User: My target is the protein with UniProt accession O74797, and my binder is an antibody Fv.

Target: MGKFALNLNAELTGVKNLAPKDEESFYYAFKVQCSGCREIHDNAIEISRSETHSIPGSKGEANLIWTCKNCRKTCSFVIEGPFSPYNDSQETKKVLVLECRGCELVEFIPQGEWIANGAESNTLFDEIVLEDDWYDYDENASSEVSITNLEWSISKA

Starting Fv: VH: QLQLQESGPGLVKPSETLTLTCTVSGGSISSSSYYWVWIRQPPGKGLEWIGSIYHSGRTYYNPSLKSRVTVSVDTSKNQFSLKLNSVAATDTALYYCARYIGWQFTSNSYFDYWGQGTLVTVSS VL: QSALTQPASVSGSPGQSITISCTGTSLDVGHYSYVSWYQQHPGKAPELMIYDVSNKPSGVSDRFSGSKSGNTASLTISGLQAEDEADYYCSSYARRNNWVFGGGTKLTVL

The predicted pose of the binder on its target:
């Protein structure tokens, strides 16, 4: 069993409070490595706070119960605490914590839609895609905004 | 032997609600390894995934239909159901229920059992 | 609407090999290996032929094989026989427990 932190370092221009658009229903995608057989799986797993499954032989619950295709070991993943909105441009900050049994998180894939506000205007940007750099225009601030140079990393706790 | 059977009206008027039920026999709908699925096939056209449900009640819907569709499960009757609101002629189709095993449970992902299908015609 | 593109029809003579393509996007076929193929004879429900790109369920002939490259999956039928004449559909996982199907391919055996 191990805790993993998802960290972000990004350059924010004109925006604040970068977070998943709907945290309760958001699917966090990770590539994983099985702790038993050490296989790194090509298909990313998807973990959501909205998914709740009983852990076999336990009173506990997990957000994902997943079986390694190679060795058939059962893994469990629990999202611990909320996503922490990212504000500290160009600083590495912990944004999410997960507890994993049987597998290790090796890569985050920023799928889905993200949300942020204009830094001074509070203009809502709720269709942000982070698989590449993101650029937009803030009508209320009459300025360009962006989220660029994204560096996602995973650290052990 | 697991079998799925669709039931419901063959004719529905435009703007009304289509309700179909799938009865599962030879197996339990409460099994933790499966999702229960509605798929349709308009005449002369391909298959379209409508939505899925897990025995806990958790649902997943095709975004193009999400505003009009509701899928529900009744584990005590070993059944799951489809409601499609505000139907139009374009909802005329052969409707299938099916069983799906998800990648979460076996690292495999496919639809292994299908009902025979029930034709629903939307006509005034 | 179909999200996966298949040719409307394919034909071949007995004994030949044919290939049916299924083209999706980097969000489905190109991202996951959860691609499956279904055979549908007239008046019957679809039947699973291939799952997870290339795996065959018990009872499916070795003449059927599947593969994937980039955003395109392929079903190959070797040693074509009259009973292979049917409609063929691909399906792919498309994130967040969502699914997409192809529009179908009618296989005619000449």
């Amino acid at each position: 069993m191990g805790k993993f932190a998802l960290n972000l370092n990004a350059e924010l221009t004109g925006v604040k409070n970068l977070a998943p658009k709907d945290e309760e229903s958001f699917y966090y995608a990770f590539k994983v490595q099985c702790s038993g057989c050490r296989e790194i799986h090509d298909n990313a797993i998807e973990i959501s706070r909205s998914e709740t499954h009983s852990i076999p032989g336990s009173k506990g619950e997990a957000n994902l119960i997943w079986t390694c295709k190679n060795c058939r070991k059962t893994c469990s993943f629990v999202i611990e605490g909320p996503f922490s909105p990212y504000n500290d441009s160009q600083e590495t900050k912990k944004v999410l914590v997960l507890e994993c049994r049987g597998c290790e998180l090796v890569e985050f894939i920023p799928q889905g839609e993200w949300i942020a506000n204009g830094a001074e205007s509070n203009t809502l940007f709720d269709e942000i895609v982070l698989e590449d750099d993101w650029y937009d225009y803030d009508e209320n601030a009459s300025s360009e905004v962006s989220i660029t140079n994204l560096e996602w990393s995973i650290s052990k706790a | 032997q697991l079998q799925l059977q669709e039931s419901g009206p063959g004719l529905v008027k435009p703007s009304e609600t289509l309700t179909l039920t799938c009865t599962v026999s030879g197996g339990s709908i409460s099994s933790s390894s499966y999702y229960w699925v509605w798929i349709r096939q308009p005449p002369g056209k391909g298959l379209e995934w409508i939505g899925s449900i897990y025995h806990s009640g958790r649902t997943y819907y095709n975004p193009s239909l999400k505003s009009r569709v509701t899928v529900s499960v009744d584990t005590s009757k070993n059944q799951f159901s489809l409601k499609l609101n505000s139907v139009a002629a374009t909802d005329t189709a052969l409707y299938y229920c099916a069983r799906y095993i998800g990648w979460q449970f076996t690292s495999n992902s496919y639809f292994d059992y299908w009902g025979q299908g029930t034709l629903v015609t939307v006509s005034s | 609407q179909s999200a996966l593109t298949q040719p409307a029809s394919v034909s071949g003579s007995p004994g030949q090999s044919i290939t049916i393509s299924c083209t999706g996007t980097s969000l489905d076929v190109g991202h996951y290996s959860y691609v499956s193929w279904y055979q549908q004879h007239p008046g019957k429900a679809p039947e699973l032929m291939i799952y997870d790109v290339s795996n065959k369920p018990s009872g499916v002939s070795d003449r059927f094989s599947g593969s994937k490259s980039g955003n395109t999956a392929s079903l190959t039928i070797s040693g074509l026989q009259a009973e292979d004449e049917a409609d063929y559909y691909c399906s792919s996982y498309a994130r967040r427990n969502n699914w997409v199907f192809g529009g179908g391919t009618k296989l005619t055996v000449l």

Which site does the antibody cover?

Advisor: It covers a hydrophobic patch on the target's strands, formed by Ile45, Leu64 and Trp66, along with polar residues including Tyr27, Asn43, Glu46, Glu51, Lys69 and Gln111. All structures and outcomes here are model predictions, untested by experiment. HC and LC mark the antibody's heavy and light chains, each numbered sequentially.

User: What does HC T106W do?

Advisor: HC Thr106, in CDR-H3, hydrogen-bonds through its backbone to target Arg72. Tryptophan is predicted to weaken binding greatly. The mutant has no reliable pose, perhaps because the loop cannot accommodate so large a ring.

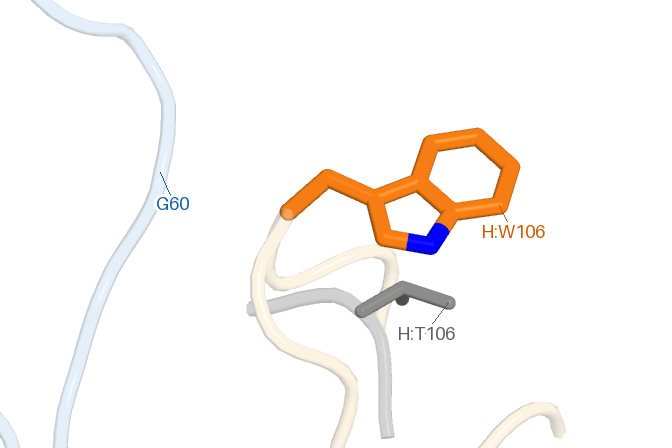
HC T106W is shown with target Gly60, with the old side chain gray, the new one orange and the target blue. Each close-up shows one of several predicted models, with close polar atoms joined by dashes; a bond that most other predictions lack is treated as absent in the text.

User: And LC Y93H?

Advisor: LC Tyr93, in CDR-L3, lies against target Glu46 and hydrogen-bonds to it. Predicted affinity falls sharply, and the antibody's placement becomes uncertain. Histidine may be too short to reach the carboxylate.

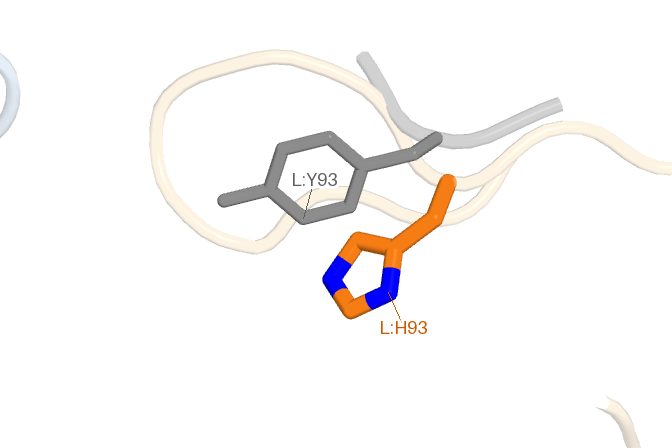
The close-up shows LC Y93H.

User: What about LC N97H?

Advisor: LC Asn97, also in CDR-L3, hydrogen-bonds to target Glu51. The mutation is computed to be favorable, so this mutant becomes the baseline. Histidine rests against target Tyr27 instead, suggesting that ring packing is worth more here than the old hydrogen bond.

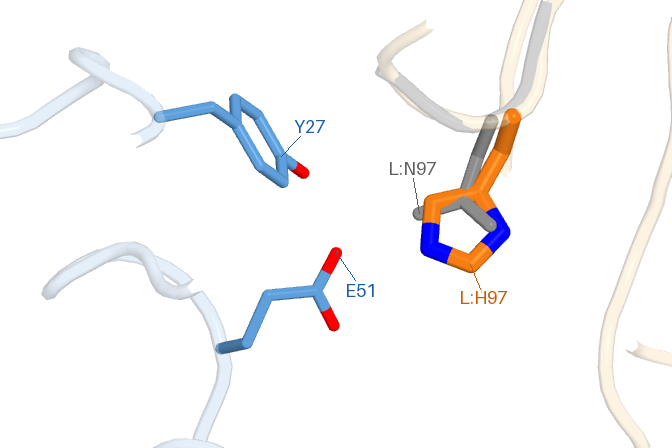
LC N97H is shown with target Tyr27 and Glu51.

User: How does HC W103F fare?

Advisor: HC Trp103, in CDR-H3, covers target Ile45, Glu46, Leu64 and Trp66. Phenylalanine is computed to be strongly unfavorable. No dependable pose emerges, and the smaller ring probably leaves the hydrophobic patch underfilled.

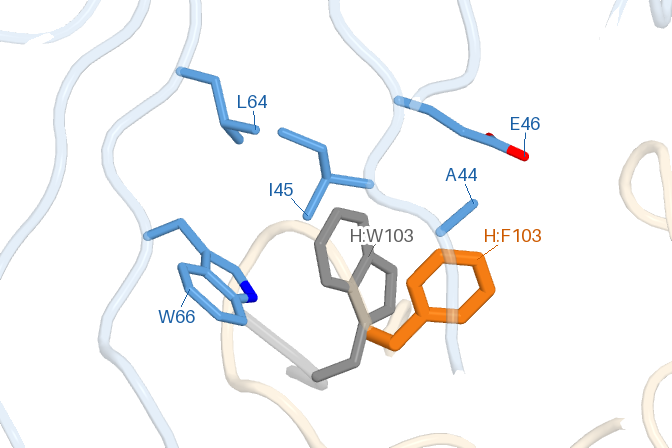
HC W103F appears with target Ile45, Glu46, Leu64 and Trp66.

User: What happens with HC S107L?

Advisor: In the baseline, HC Ser107 of CDR-H3 sits against target Lys69. With leucine, predicted affinity falls steeply. The complex cannot be modelled with confidence, possibly because the branched side chain crowds a tight spot.

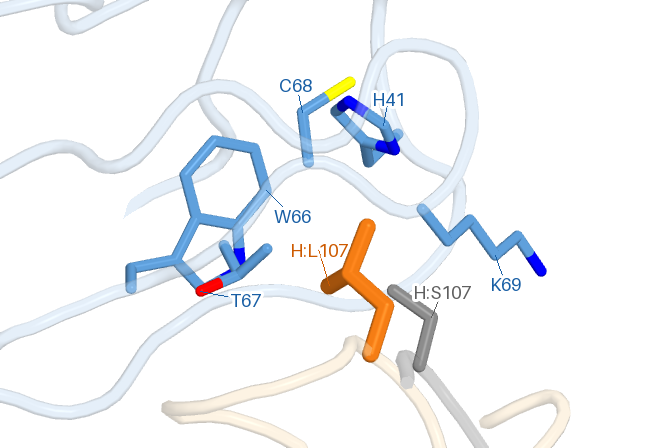
HC S107L is drawn with target His41, Trp66, Thr67 and Lys69.

User: And HC T106K?

Advisor: HC Thr106 now only grazes target Lys69 and Arg72. Lysine is predicted to weaken binding severely, leaving no trustworthy pose. Charge repulsion could contribute, but neutral tryptophan fares badly too, so size may be the shared problem.

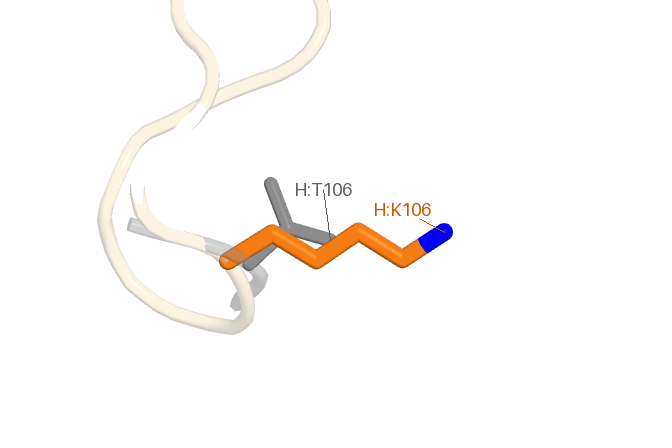
The close-up shows HC T106K.

User: What does HC R58N do?

Advisor: HC Arg58, in CDR-H2, forms a salt bridge with target Glu51 and a hydrogen bond with target Ser50. The mutation is computed to be highly unfavorable. Its contacts are uncertain, but asparagine lacks the charge and probably the reach to replace arginine.

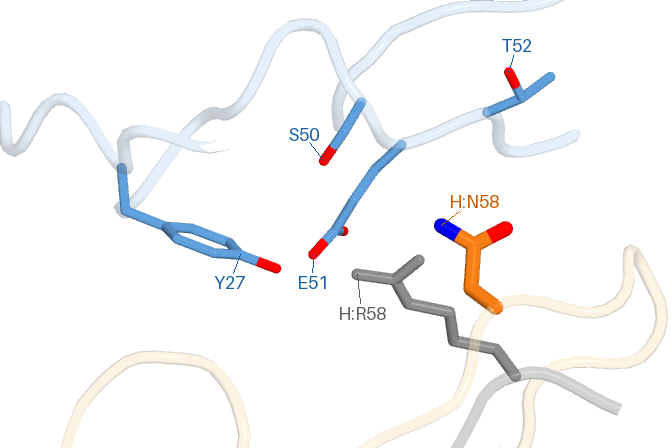
HC R58N appears with target Tyr27, Ser50, Glu51 and Thr52.

User: How about HC S107G?

Advisor: This removes the serine side chain lying against target Lys69. Predicted affinity rises, and the mutation joins LC N97H in the baseline. Glycine hardly touches that lysine, but neighboring HC Asn108 gains a hydrogen bond to it. Extra room or flexibility may let the loop settle, which also fits the leucine result.

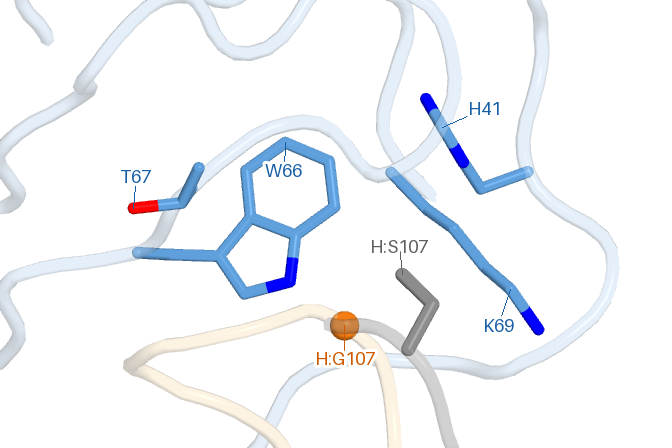
HC S107G is shown with target His41, Trp66, Thr67 and Lys69.

User: What about LC H31Q/D52W?

Advisor: LC His31, in CDR-L1, hydrogen-bonds to target Gln111, while LC Asp52, in CDR-L2, forms a salt bridge with target Lys69. Together the mutations are predicted to weaken binding greatly, and no clear pose remains. Losing the salt bridge is a plausible cause, though neither mutation is assessed alone.

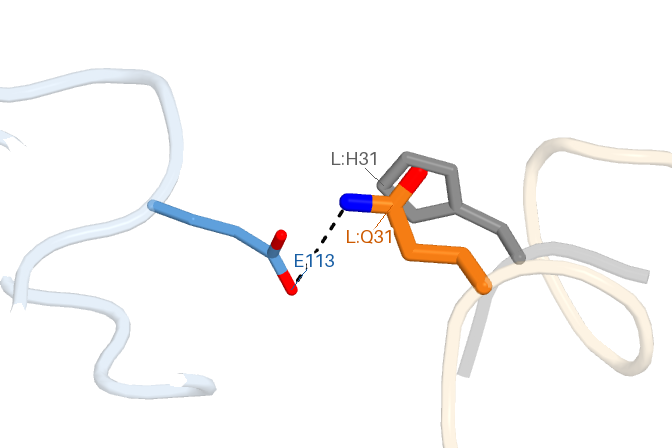
LC H31Q is drawn with target Glu113.

User: And LC H97D?

Advisor: LC His97 leans on target Tyr27. Predicted affinity falls far below the baseline, with the pose unresolved. Aspartate gives up the ring and, unlike the original asparagine, brings a negative charge that may repel target Glu51.

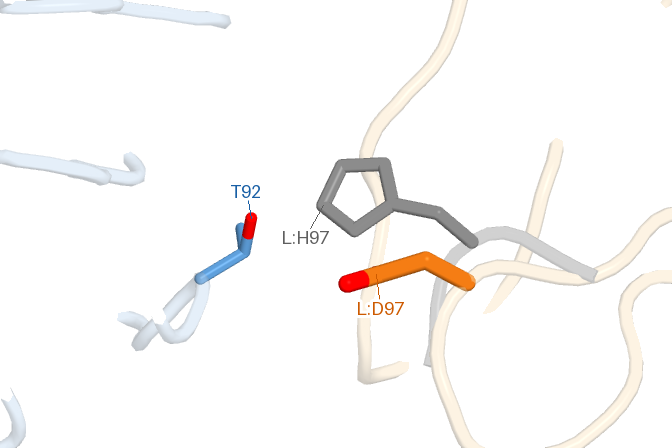
LC H97D is shown with target Thr92.

User: How does HC Q104W/LC Y34S fare?

Advisor: HC Gln104, in CDR-H3, touches target Leu64 and shares a backbone-to-backbone hydrogen bond with target Thr67. LC Tyr34, in CDR-L1, rests on target Asn43. The pair is computed to be very unfavorable and yields no reliable arrangement. Added HC bulk, lost LC packing or both could be responsible.

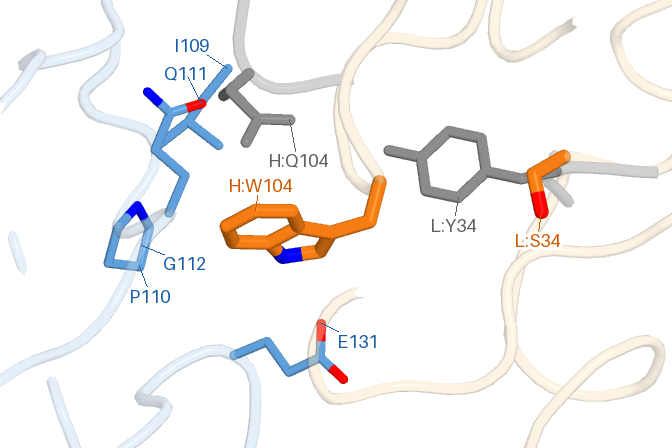
HC Q104W/LC Y34S appears with target Ile109, Pro110, Gln111, Gly112 and Glu131.

User: What happens with LC H31T?

Advisor: This replaces the histidine that hydrogen-bonds to target Gln111. It is predicted to strengthen binding greatly and is carried into the baseline. Threonine only brushes target Gln111, which gains a hydrogen bond from LC Tyr32 and loses one from LC Arg95. HC Arg58 also gains one to target Tyr27. The smaller residue may help its neighbors fit, though these exchanges do not fully explain so large an effect.

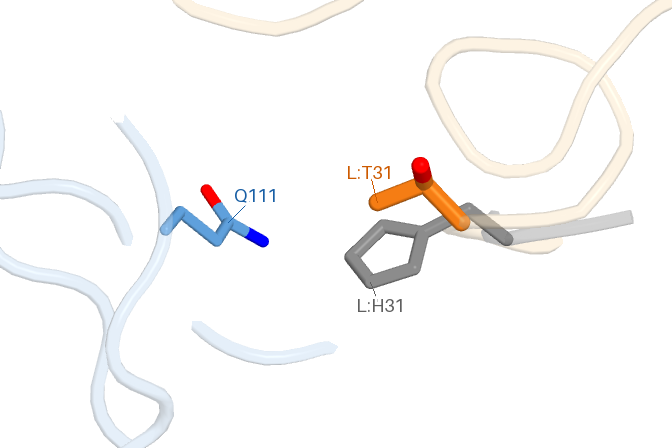
LC H31T is drawn with target Gln111.

User: And HC Y60H?

Advisor: HC Tyr60, in CDR-H2, both presses against target Glu51 and hydrogen-bonds to it. Predicted affinity falls, so tyrosine stays. Histidine keeps the bond but loses the packing. HC Arg58 trades its hydrogen bonds to target Tyr27 and Ser50 for contacts with target Thr52, and LC His97 loses its contact with target Tyr27. The larger ring may hold this cluster in place.

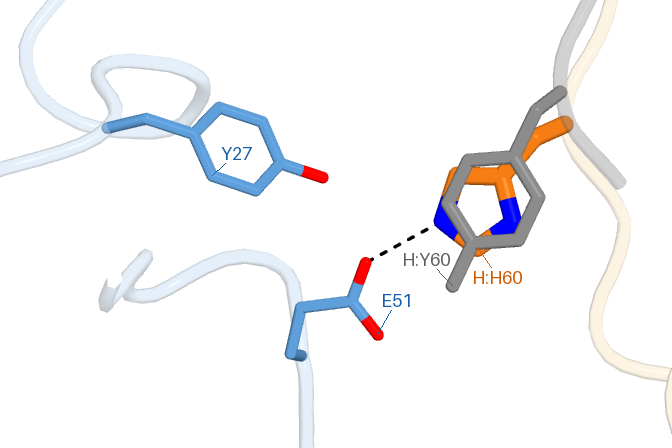
HC Y60H is shown with target Tyr27 and Glu51.

User: What does LC Y32F do?

Advisor: LC Tyr32, in CDR-L1, nestles against target Asn43, Ala44 and Glu46, and hydrogen-bonds to target Glu46 and Gln111. Phenylalanine is computed to be strongly unfavorable, with no convincing pose. Only the hydroxyl is removed, so its hydrogen bonding is probably what matters.

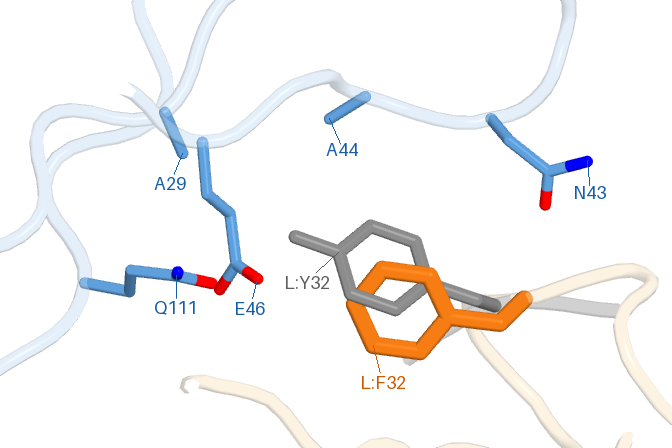
LC Y32F appears with target Asn43, Ala44, Glu46 and Gln111.

User: Which design ranks highest, and what does this target want from a binder?

Advisor: The best is HC S107G/LC H31T/LC N97H, with predicted affinity far above the start.

Its sequence: VH: QLQLQESGPGLVKPSETLTLTCTVSGGSISSSSYYWVWIRQPPGKGLEWIGSIYHSGRTYYNPSLKSRVTVSVDTSKNQFSLKLNSVAATDTALYYCARYIGWQFTGNSYFDYWGQGTLVTVSS VL: QSALTQPASVSGSPGQSITISCTGTSLDVGTYSYVSWYQQHPGKAPELMIYDVSNKPSGVSDRFSGSKSGNTASLTISGLQAEDEADYYCSSYARRHNWVFGGGTKLTVL

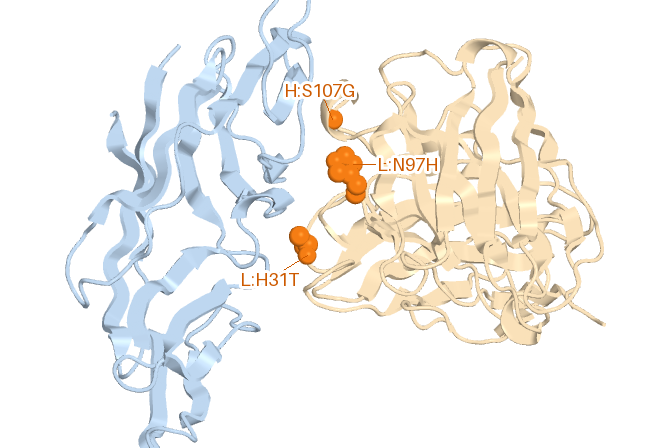
The whole complex shows the target in pale blue and the antibody in pale orange, with HC S107G/LC H31T/LC N97H as orange spheres.

The predictions favor a large aromatic anchor, HC Trp103, on the hydrophobic patch, with well-matched polar partners around it. Target Glu46 takes hydrogen bonds from LC Tyr32 and LC Tyr93, while target Glu51 pairs with HC Arg58 and HC Tyr60. Target Lys69 meets LC Asp52 and HC Asn108, although their individual contributions are not isolated.

They also favor small residues in two places, HC Gly107 and LC Thr31, and the ring of LC His97 against target Tyr27. They disfavor long or bulky side chains at HC 106 and 107, aspartate at LC 97, a smaller anchor, and shortening the arginine or tyrosines that reach the target's two glutamates.